# Mutating a minibinder against a thiamine pyrophosphate enzyme domain

The target is a thiamine pyrophosphate enzyme N-terminal TPP-binding domain-containing protein.

Target sequence: MAVCKLAACALCVPLLTKCAPGEVTEMTQQTAELSPETVLEELKKNGVTHVVWLPDSETNWLYLLMQAEPTLDLITVSREGQAFSTAAGLAVGGAKPVILIQNTGLQESGDSMRGWVMGMHIPVVLMVGYRGYTRHGDNTDTAATYTEPFLNAYNIKYYLIENNDDAGRITRAFEEAEKAQGPVAVLVGDEFHGFNR

Starting minibinder: SEKAKRREELLKRLIEYLKSKPNSAIFIFDEDGNVIDSYKNDPSLSPDDIDSLDPDDYEIVVVDYKDEDGEKYIIIVIFAI

Folding the sequences together gives this model.
């Protein structure tokens, strides 16, 4: 039985509107809005042990959840290029890291990615905050303009996630990274704090 | 095991990558801090001088490695920037 006002009860379980607050408030997240919790759960599902990250406004949305999660170790780097060598070292040591950086930092890190991950054939997923992305394609921020062309120039497969229904693409990225023995990116197409919300 | 084979494979890839890089080295330490193996493309690099390396000139990666018998090693990878 749900929350539906009224008439609530048996008739309107699905809706239609009366029940547990969670059901009512969740209908928009399932279809319209990506949540940090959903991202964290998919990372955990894929056996991630470490998040190698640089804190900024496009990555910070996951921080409190990661900090509270006892199965994850956060490794903070001071430069985005160091995330790639750090993740490579963790992988050699038997951990399963993921990299969490902003798209502008990814663009600055091409040489480190080429050598430490692509040249060594390390399967790793890059969770990339997509600064400047809009769902309508009308953004003039060059951070967004050149993100996908950058990935294409390095021949890196990528997936866009915009809402909770896209979360399975994170798992596909892990599968593709393992198949390709190299990096695969997941572009997080939600600012969590901008006008796209 | 498959996990141990994967770690050994990735370690081989790291070593092969560094063989092609000038100004690089790998030092393998036991848990007591003794060097038990090394691989140097820069003969001037010494395990005794690692703490004195300028971080603006070198990237240093530390790997905590455990083999299939449970023995622990520290692998230090040094690479000129």

All structures and binding outcomes described here are computed predictions, not measurements.

## Round 1: V61N and Y65L

Both mutations fall on the binder's third strand, where Val61 rests against target Ser85 and Trp116, and Tyr65 grazes target Val92 and Gly93. The predicted bottom line on the pair is poorer binding than with the starting sequence, which remains the parent. No reliable binding geometry emerges. A polar amide may suit the tryptophan less well than valine does, but the two effects cannot be separated.

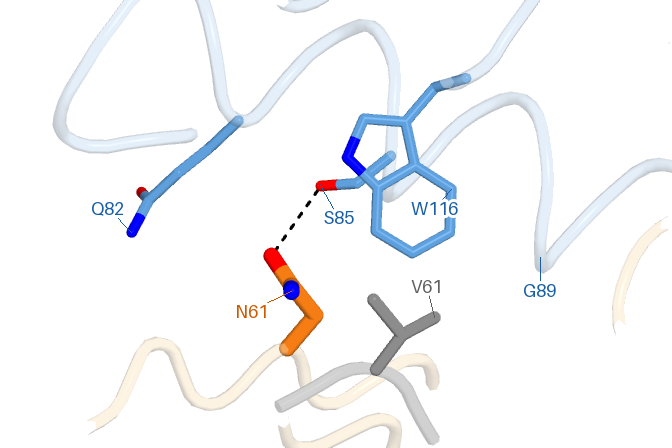
V61N, with the old side chain in gray, the new one in orange, and target Ser85 and Trp116 in blue. Here and below, any dashes link polar atoms that lie close in one sampled model; the text goes by what most predictions agree on, which may be fewer bonds.

## Round 2: E59F

Glu59, on the same binder strand, hydrogen-bonds to target Ser85. Our model suggests that E59F hinders recognition of the target, and it is dropped. The variant cannot be placed with confidence. Phenylalanine lacks the oxygen atoms that accept the hydrogen bond, a plausible reason for the setback.

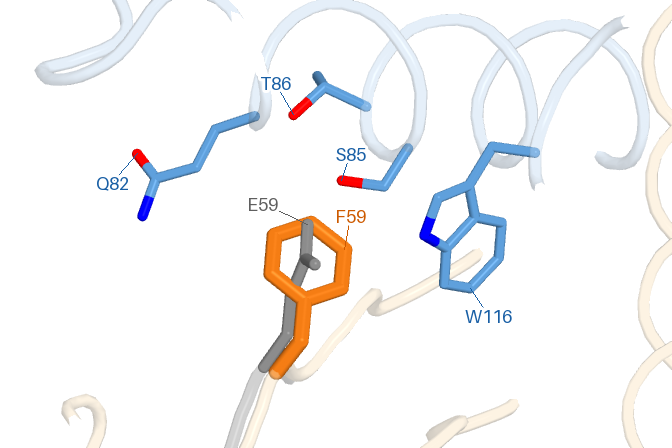
E59F laid onto the parent's pose, near target Ser85 and Trp116.

## Round 3: R6W

Arg6, in the binder's first helix, forms a salt bridge with target Glu178. With R6W, the design is likely a poorer binder than the parent sequence, which stands. Its position on the target is uncertain, probably because a bulky, neutral indole cannot replace the charge pairing.

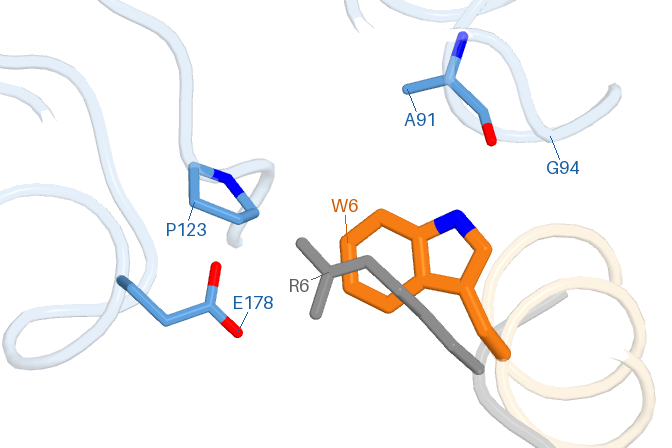
R6W overlaid on the parent's pose, near target Pro123 and Glu178.

## Round 4: E59D

This mutation shortens the binder side chain that hydrogen-bonds to target Ser85, while keeping its charge. Under E59D, predicted affinity goes up, and the variant becomes the parent sequence. Asp59 gives up the serine for a salt bridge with target Arg79. The shorter acid appears better placed to meet that positive charge, which phenylalanine could not complement.

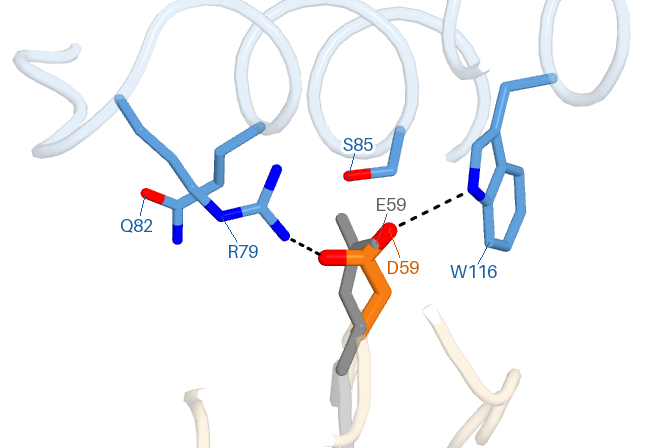
E59D beside target Arg79 and Ser85.

## Round 5: R7E

Arg7, in the binder's first helix, lies across target Gly93 and Gly94. The bottom line on R7E is poorer computed binding, so the parent is retained. No dependable complex results. Glycines expose their backbone carbonyls, which may make poor neighbours for a carboxylate.

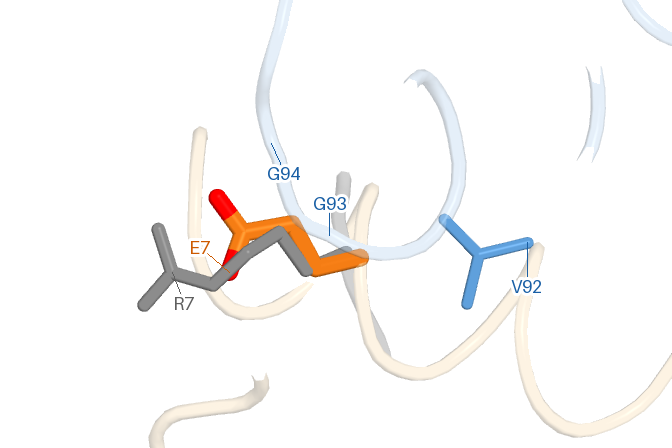
R7E beside target Val92, Gly93 and Gly94.

## Round 6: R13H

Further along that helix, Arg13 packs against target Met120 and His121, and hydrogen-bonds to the His121 backbone and to Gln181. Our model suggests that R13H severely hinders recognition, and it is discarded. The binding mode is unresolved. Histidine can donate hydrogen bonds but probably lacks the reach to serve these partners.

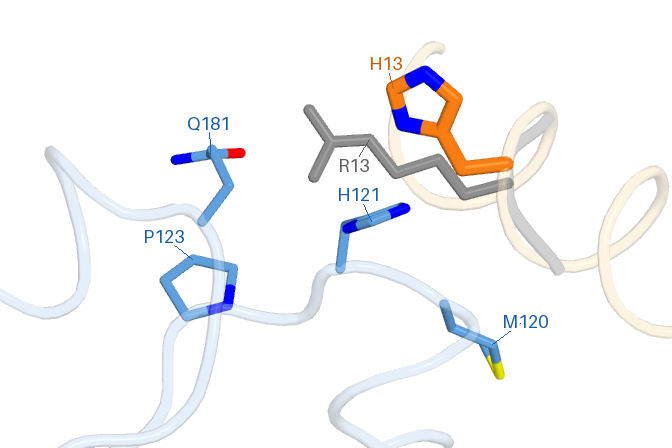
R13H laid onto the parent's pose, near target Met120, His121 and Gln181.

## Round 7: R13G

Here the binder loses the whole side chain that engages target Met120, His121 and Gln181. R13G likely makes a far poorer binder than the parent sequence and is not kept. The model finds no convincing placement. Glycine supplies neither the packing nor the side-chain hydrogen bonds, and may also loosen the helix.

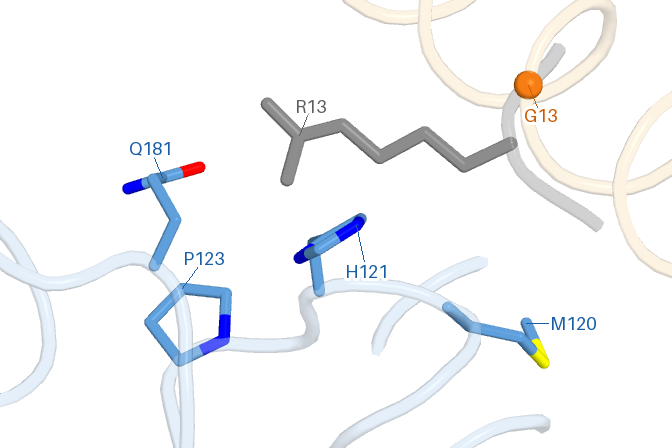
R13G overlaid on the parent's pose, near target Met120, His121 and Gln181.

## Round 8: R7N and I78V

Binder Arg7 covers target Gly93 and Gly94, whereas Ile78, on the fourth strand, makes no lasting target contact. Under these mutations, predicted affinity rises, and both enter the parent sequence.

Asn7 only brushes target Ala91 through Gly94, and Val78 stays clear of the interface. Binder Lys3 now packs against target Gly94, while Arg13 trades its hydrogen bond to target Gln181 for one to the Met120 backbone. A small, neutral residue at position 7 may let the helix settle without the charge penalty suspected for glutamate, though neither mutation is tested alone.

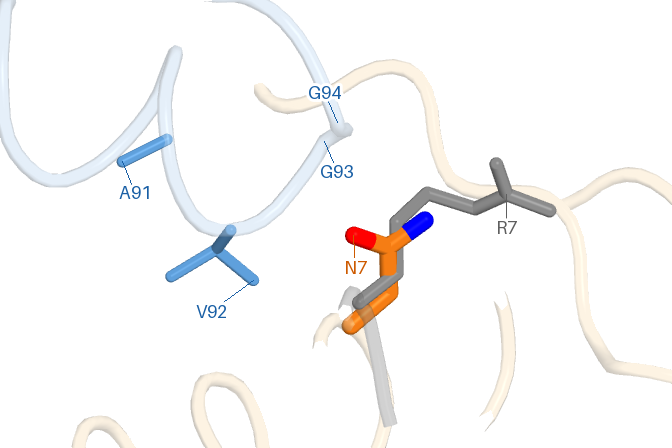
R7N beside target Ala91, Val92, Gly93 and Gly94.

## Round 9: R6I and V63P

Binder Arg6 pairs with target Glu178, and Val63, on the third strand, sits against target Gly89 and Val92. The modelled bottom line is poorer binding, and neither mutation is kept.

The binder shifts on the target. Ile6 merely skims target Val92 and Gly93, and Pro63 meets Gly89 and Leu90. Binder Asn7 gains packing and a backbone hydrogen bond with target Val92, and Arg13 recovers target Gln181. However, both the Arg6 and Asp59 salt bridges disappear, as does the Lys3 contact. These losses may outweigh the gains, and proline may also distort the strand.

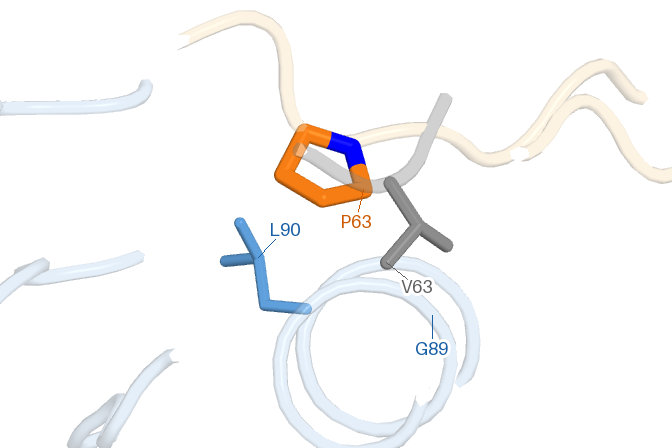
V63P near target Gly89 and Leu90, with the old binder laid onto the new pose.

## Round 10: V61D

In the current parent, binder Val61 packs against target Ser85. Our model suggests that V61D strongly hinders recognition, so valine stays. No trustworthy arrangement is found. Burying a carboxylate without a countercharge is costly, and together with the asparagine variant, this points to a need for a nonpolar side chain.

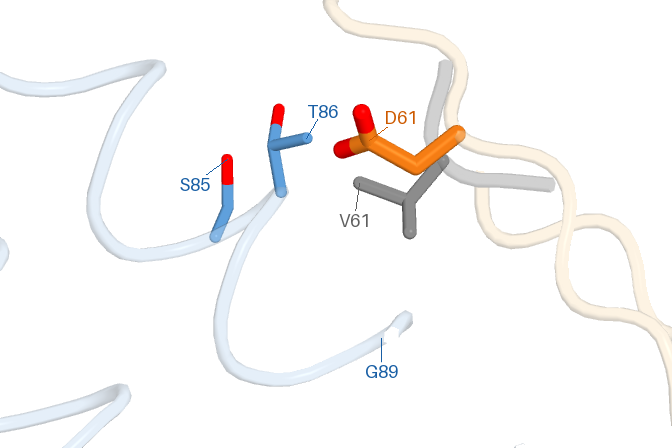
V61D laid onto the parent's pose, near target Ser85, Thr86 and Gly89.

## Round 11: R13Y and V77F

Binder Arg13 now leans on target Met120 and hydrogen-bonds to the backbones of Met120 and His121. Val77, on the fourth strand, lightly touches target Trp116. The double mutant is likely a much poorer binder than the parent sequence and is set aside. It has no well-defined bound position. Losing arginine could suffice, given the earlier single mutations, but crowding by Phe77 may contribute.

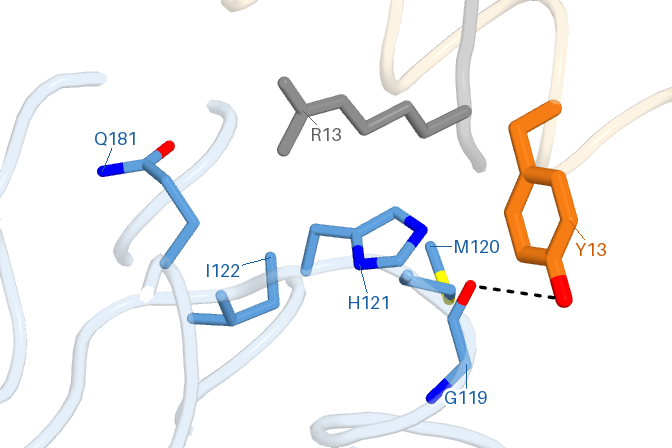
R13Y beside target Met120, His121 and Gln181.

## Round 12: F79V

Phe79, on the binder's fourth strand, contacts target Ser85 and Trp116. Under F79V, computed affinity goes up, giving a new parent sequence.

Val79 keeps the tryptophan contact and releases the serine. Binder Asp59 gains a hydrogen bond to target Ser85, and Arg13 regains one to target Gln181, although Lys21 comes near the like-charged target Arg114. The smaller side chain may let the binder seat more closely, favoring these hydrogen bonds.

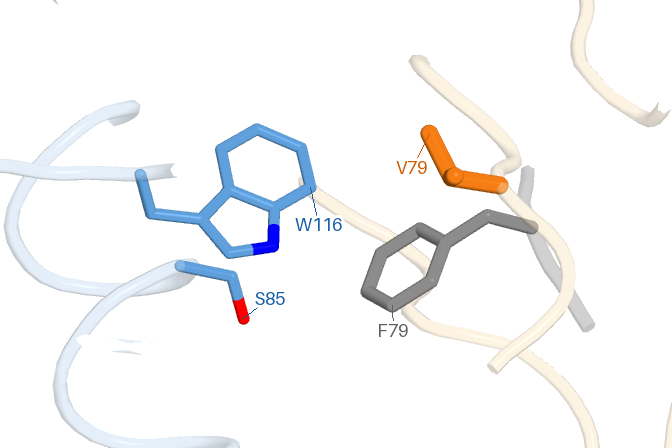
F79V beside target Ser85 and Trp116.

## Round 13: L14G and V63T

Leu14, in the binder's first helix, packs against target Val92 and Met120, and binder Val63 against target Gly89 and Val92. The bottom line on this pair is far poorer predicted binding, leaving the parent unchanged. The complex cannot be modelled reliably. Glycine removes a hydrophobic side chain and threonine replaces a methyl with a hydroxyl, so either could undermine the packing around the target valine.

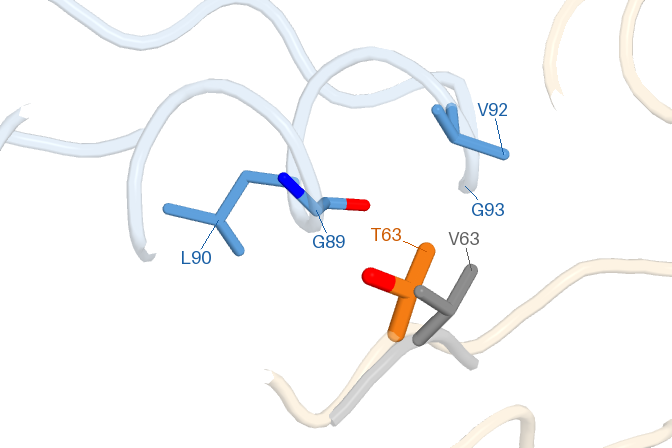
V63T overlaid on the parent's pose, near target Gly89 and Val92.

## Round 14: K3L and R13D

In the binder's first helix, Lys3 rests on target Gly94, and Arg13 hydrogen-bonds to the target's His121 backbone and Gln181. Our model suggests that the combination greatly hinders recognition, and it is dropped.

Leu3 makes no steady contact, and Asp13 scarcely reaches target Met120 and His121. Binder Leu10 also loses target Ala91, while Asp59 and Val61 lose their packing on target Trp116. Aspartate is short and cannot donate arginine's hydrogen bonds, which makes it the likelier cause, though K3L is not tested alone.

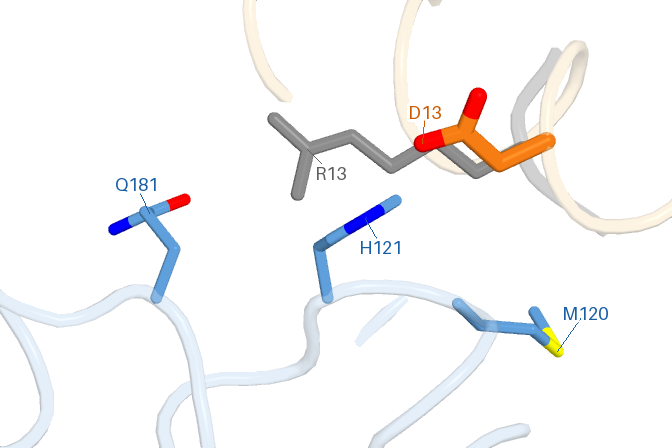
R13D beside target Met120, His121 and Gln181.

## Round 15: L14M and V62T

Binder Leu14 contacts target Val92 and Met120, while Val62, on the third strand, just grazes target Gly89. This variant is likely a better binder than the parent sequence and replaces it.

Met14 keeps both of leucine's partners and adds target Ala88, whereas Thr62 has no persistent contact. Binder Tyr17 leaves target Trp116, packs against Gly119 and hydrogen-bonds to Arg114. Binder Leu18 meets target Met120, and Asp59 lets go of target Ser85. Flexible methionine may fill the hydrophobic patch more completely, but its effect cannot be separated from that of V62T.

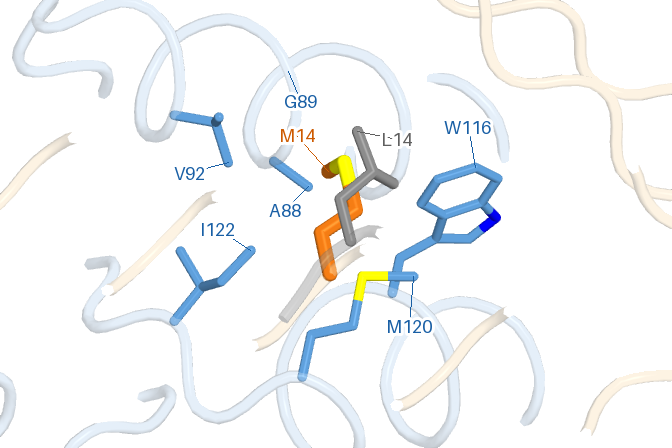
L14M beside target Ala88, Val92 and Met120.

## Round 16: Y17Q and D59V

Tyr17, in the binder's first helix, hydrogen-bonds to target Arg114 and covers Gly115, Gly119 and Met120. Binder Asp59 forms the salt bridge with target Arg79, and both packs against and hydrogen-bonds to target Trp116. Under these mutations, predicted affinity falls sharply, so the parent stands. No credible pose remains. Glutamine lacks a flat ring to lay over the glycines, and valine cannot pair with arginine, so either loss could be responsible.

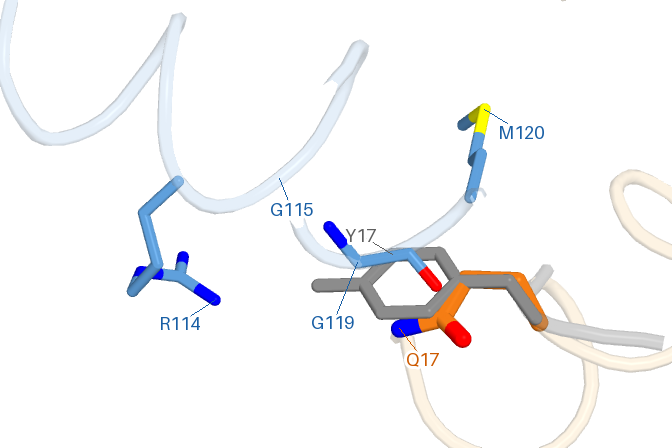
Y17Q laid onto the parent's pose, near target Arg114, Gly115, Gly119 and Met120.

## Round 17: L10D

Leu10, in the binder's first helix, sits against target Ala91 and Val92. The computed bottom line on L10D is poorer binding, and leucine is retained.

Asp10 keeps only the valine contact. Binder Arg13 loses its hydrogen bonds to target His121 and Gln181, and Tyr17 its bond to target Arg114. New hydrogen bonds from binder Arg6, the Pro55 backbone and Asp59 to target Gln181, Arg79 and Ser85, respectively, do not appear to compensate. A charge on this nonpolar patch probably unsettles the helix's fit.

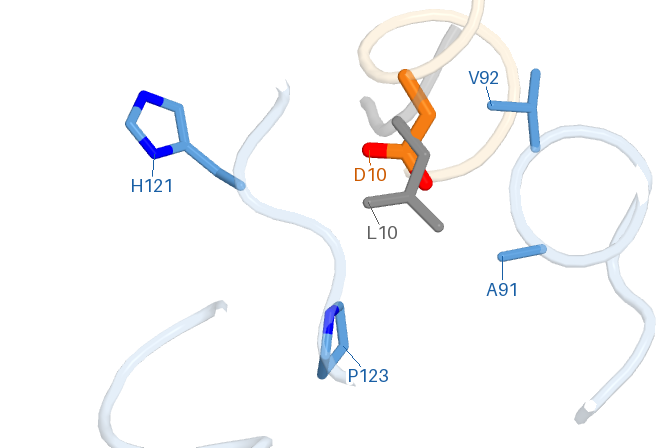
L10D beside target Ala91 and Val92.

## The resulting design

The best design comes from round 15 and carries R7N, L14M, E59D, V62T, I78V and F79V. It is predicted to bind far better than the starting sequence, with a confidently modelled interface.

Final sequence: SEKAKRNEELLKRMIEYLKSKPNSAIFIFDEDGNVIDSYKNDPSLSPDDIDSLDPDDYDIVTVDYKDEDGEKYIIIVVVAI

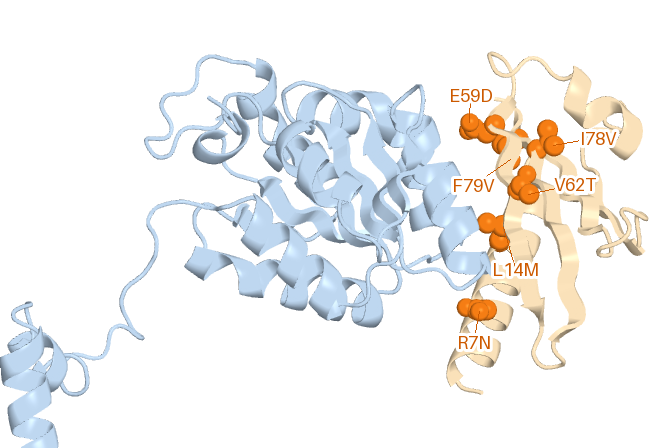
The final complex, with the target in pale blue, the binder in pale orange and the side chains that differ from the start as orange spheres.

## What the target wants from a binder

The predictions favor nonpolar side chains over target Ala88, Ala91, Val92, Trp116 and Met120. The binder's helix supplies Leu10, Leu11, Met14 and Leu18, and its strands add Val61, Val63, Val77 and Val79. Larger is not always better, since valine outperforms phenylalanine at binder position 79.

Around this core, the favored polar groups have specific partners. Binder Arg13 reaches the target's His121 backbone and Gln181, and every variant replacing it fares far worse. Binder Arg6 pairs with target Glu178, and Asp59 with target Arg79, where the short acid is preferred to glutamate. Binder Tyr17 covers target Gly115 and Gly119 and bonds to Arg114, while Lys3 and a small, neutral Asn7 suit the region around target Gly94. Support for the choices at binder positions 3, 7, 14, 17 and 63 rests on paired mutations and is less certain.

The predictions argue against acids at binder positions 7, 10 and 61, against replacing the charged residues at 6 and 59 with hydrophobic ones, and against giving up Arg13.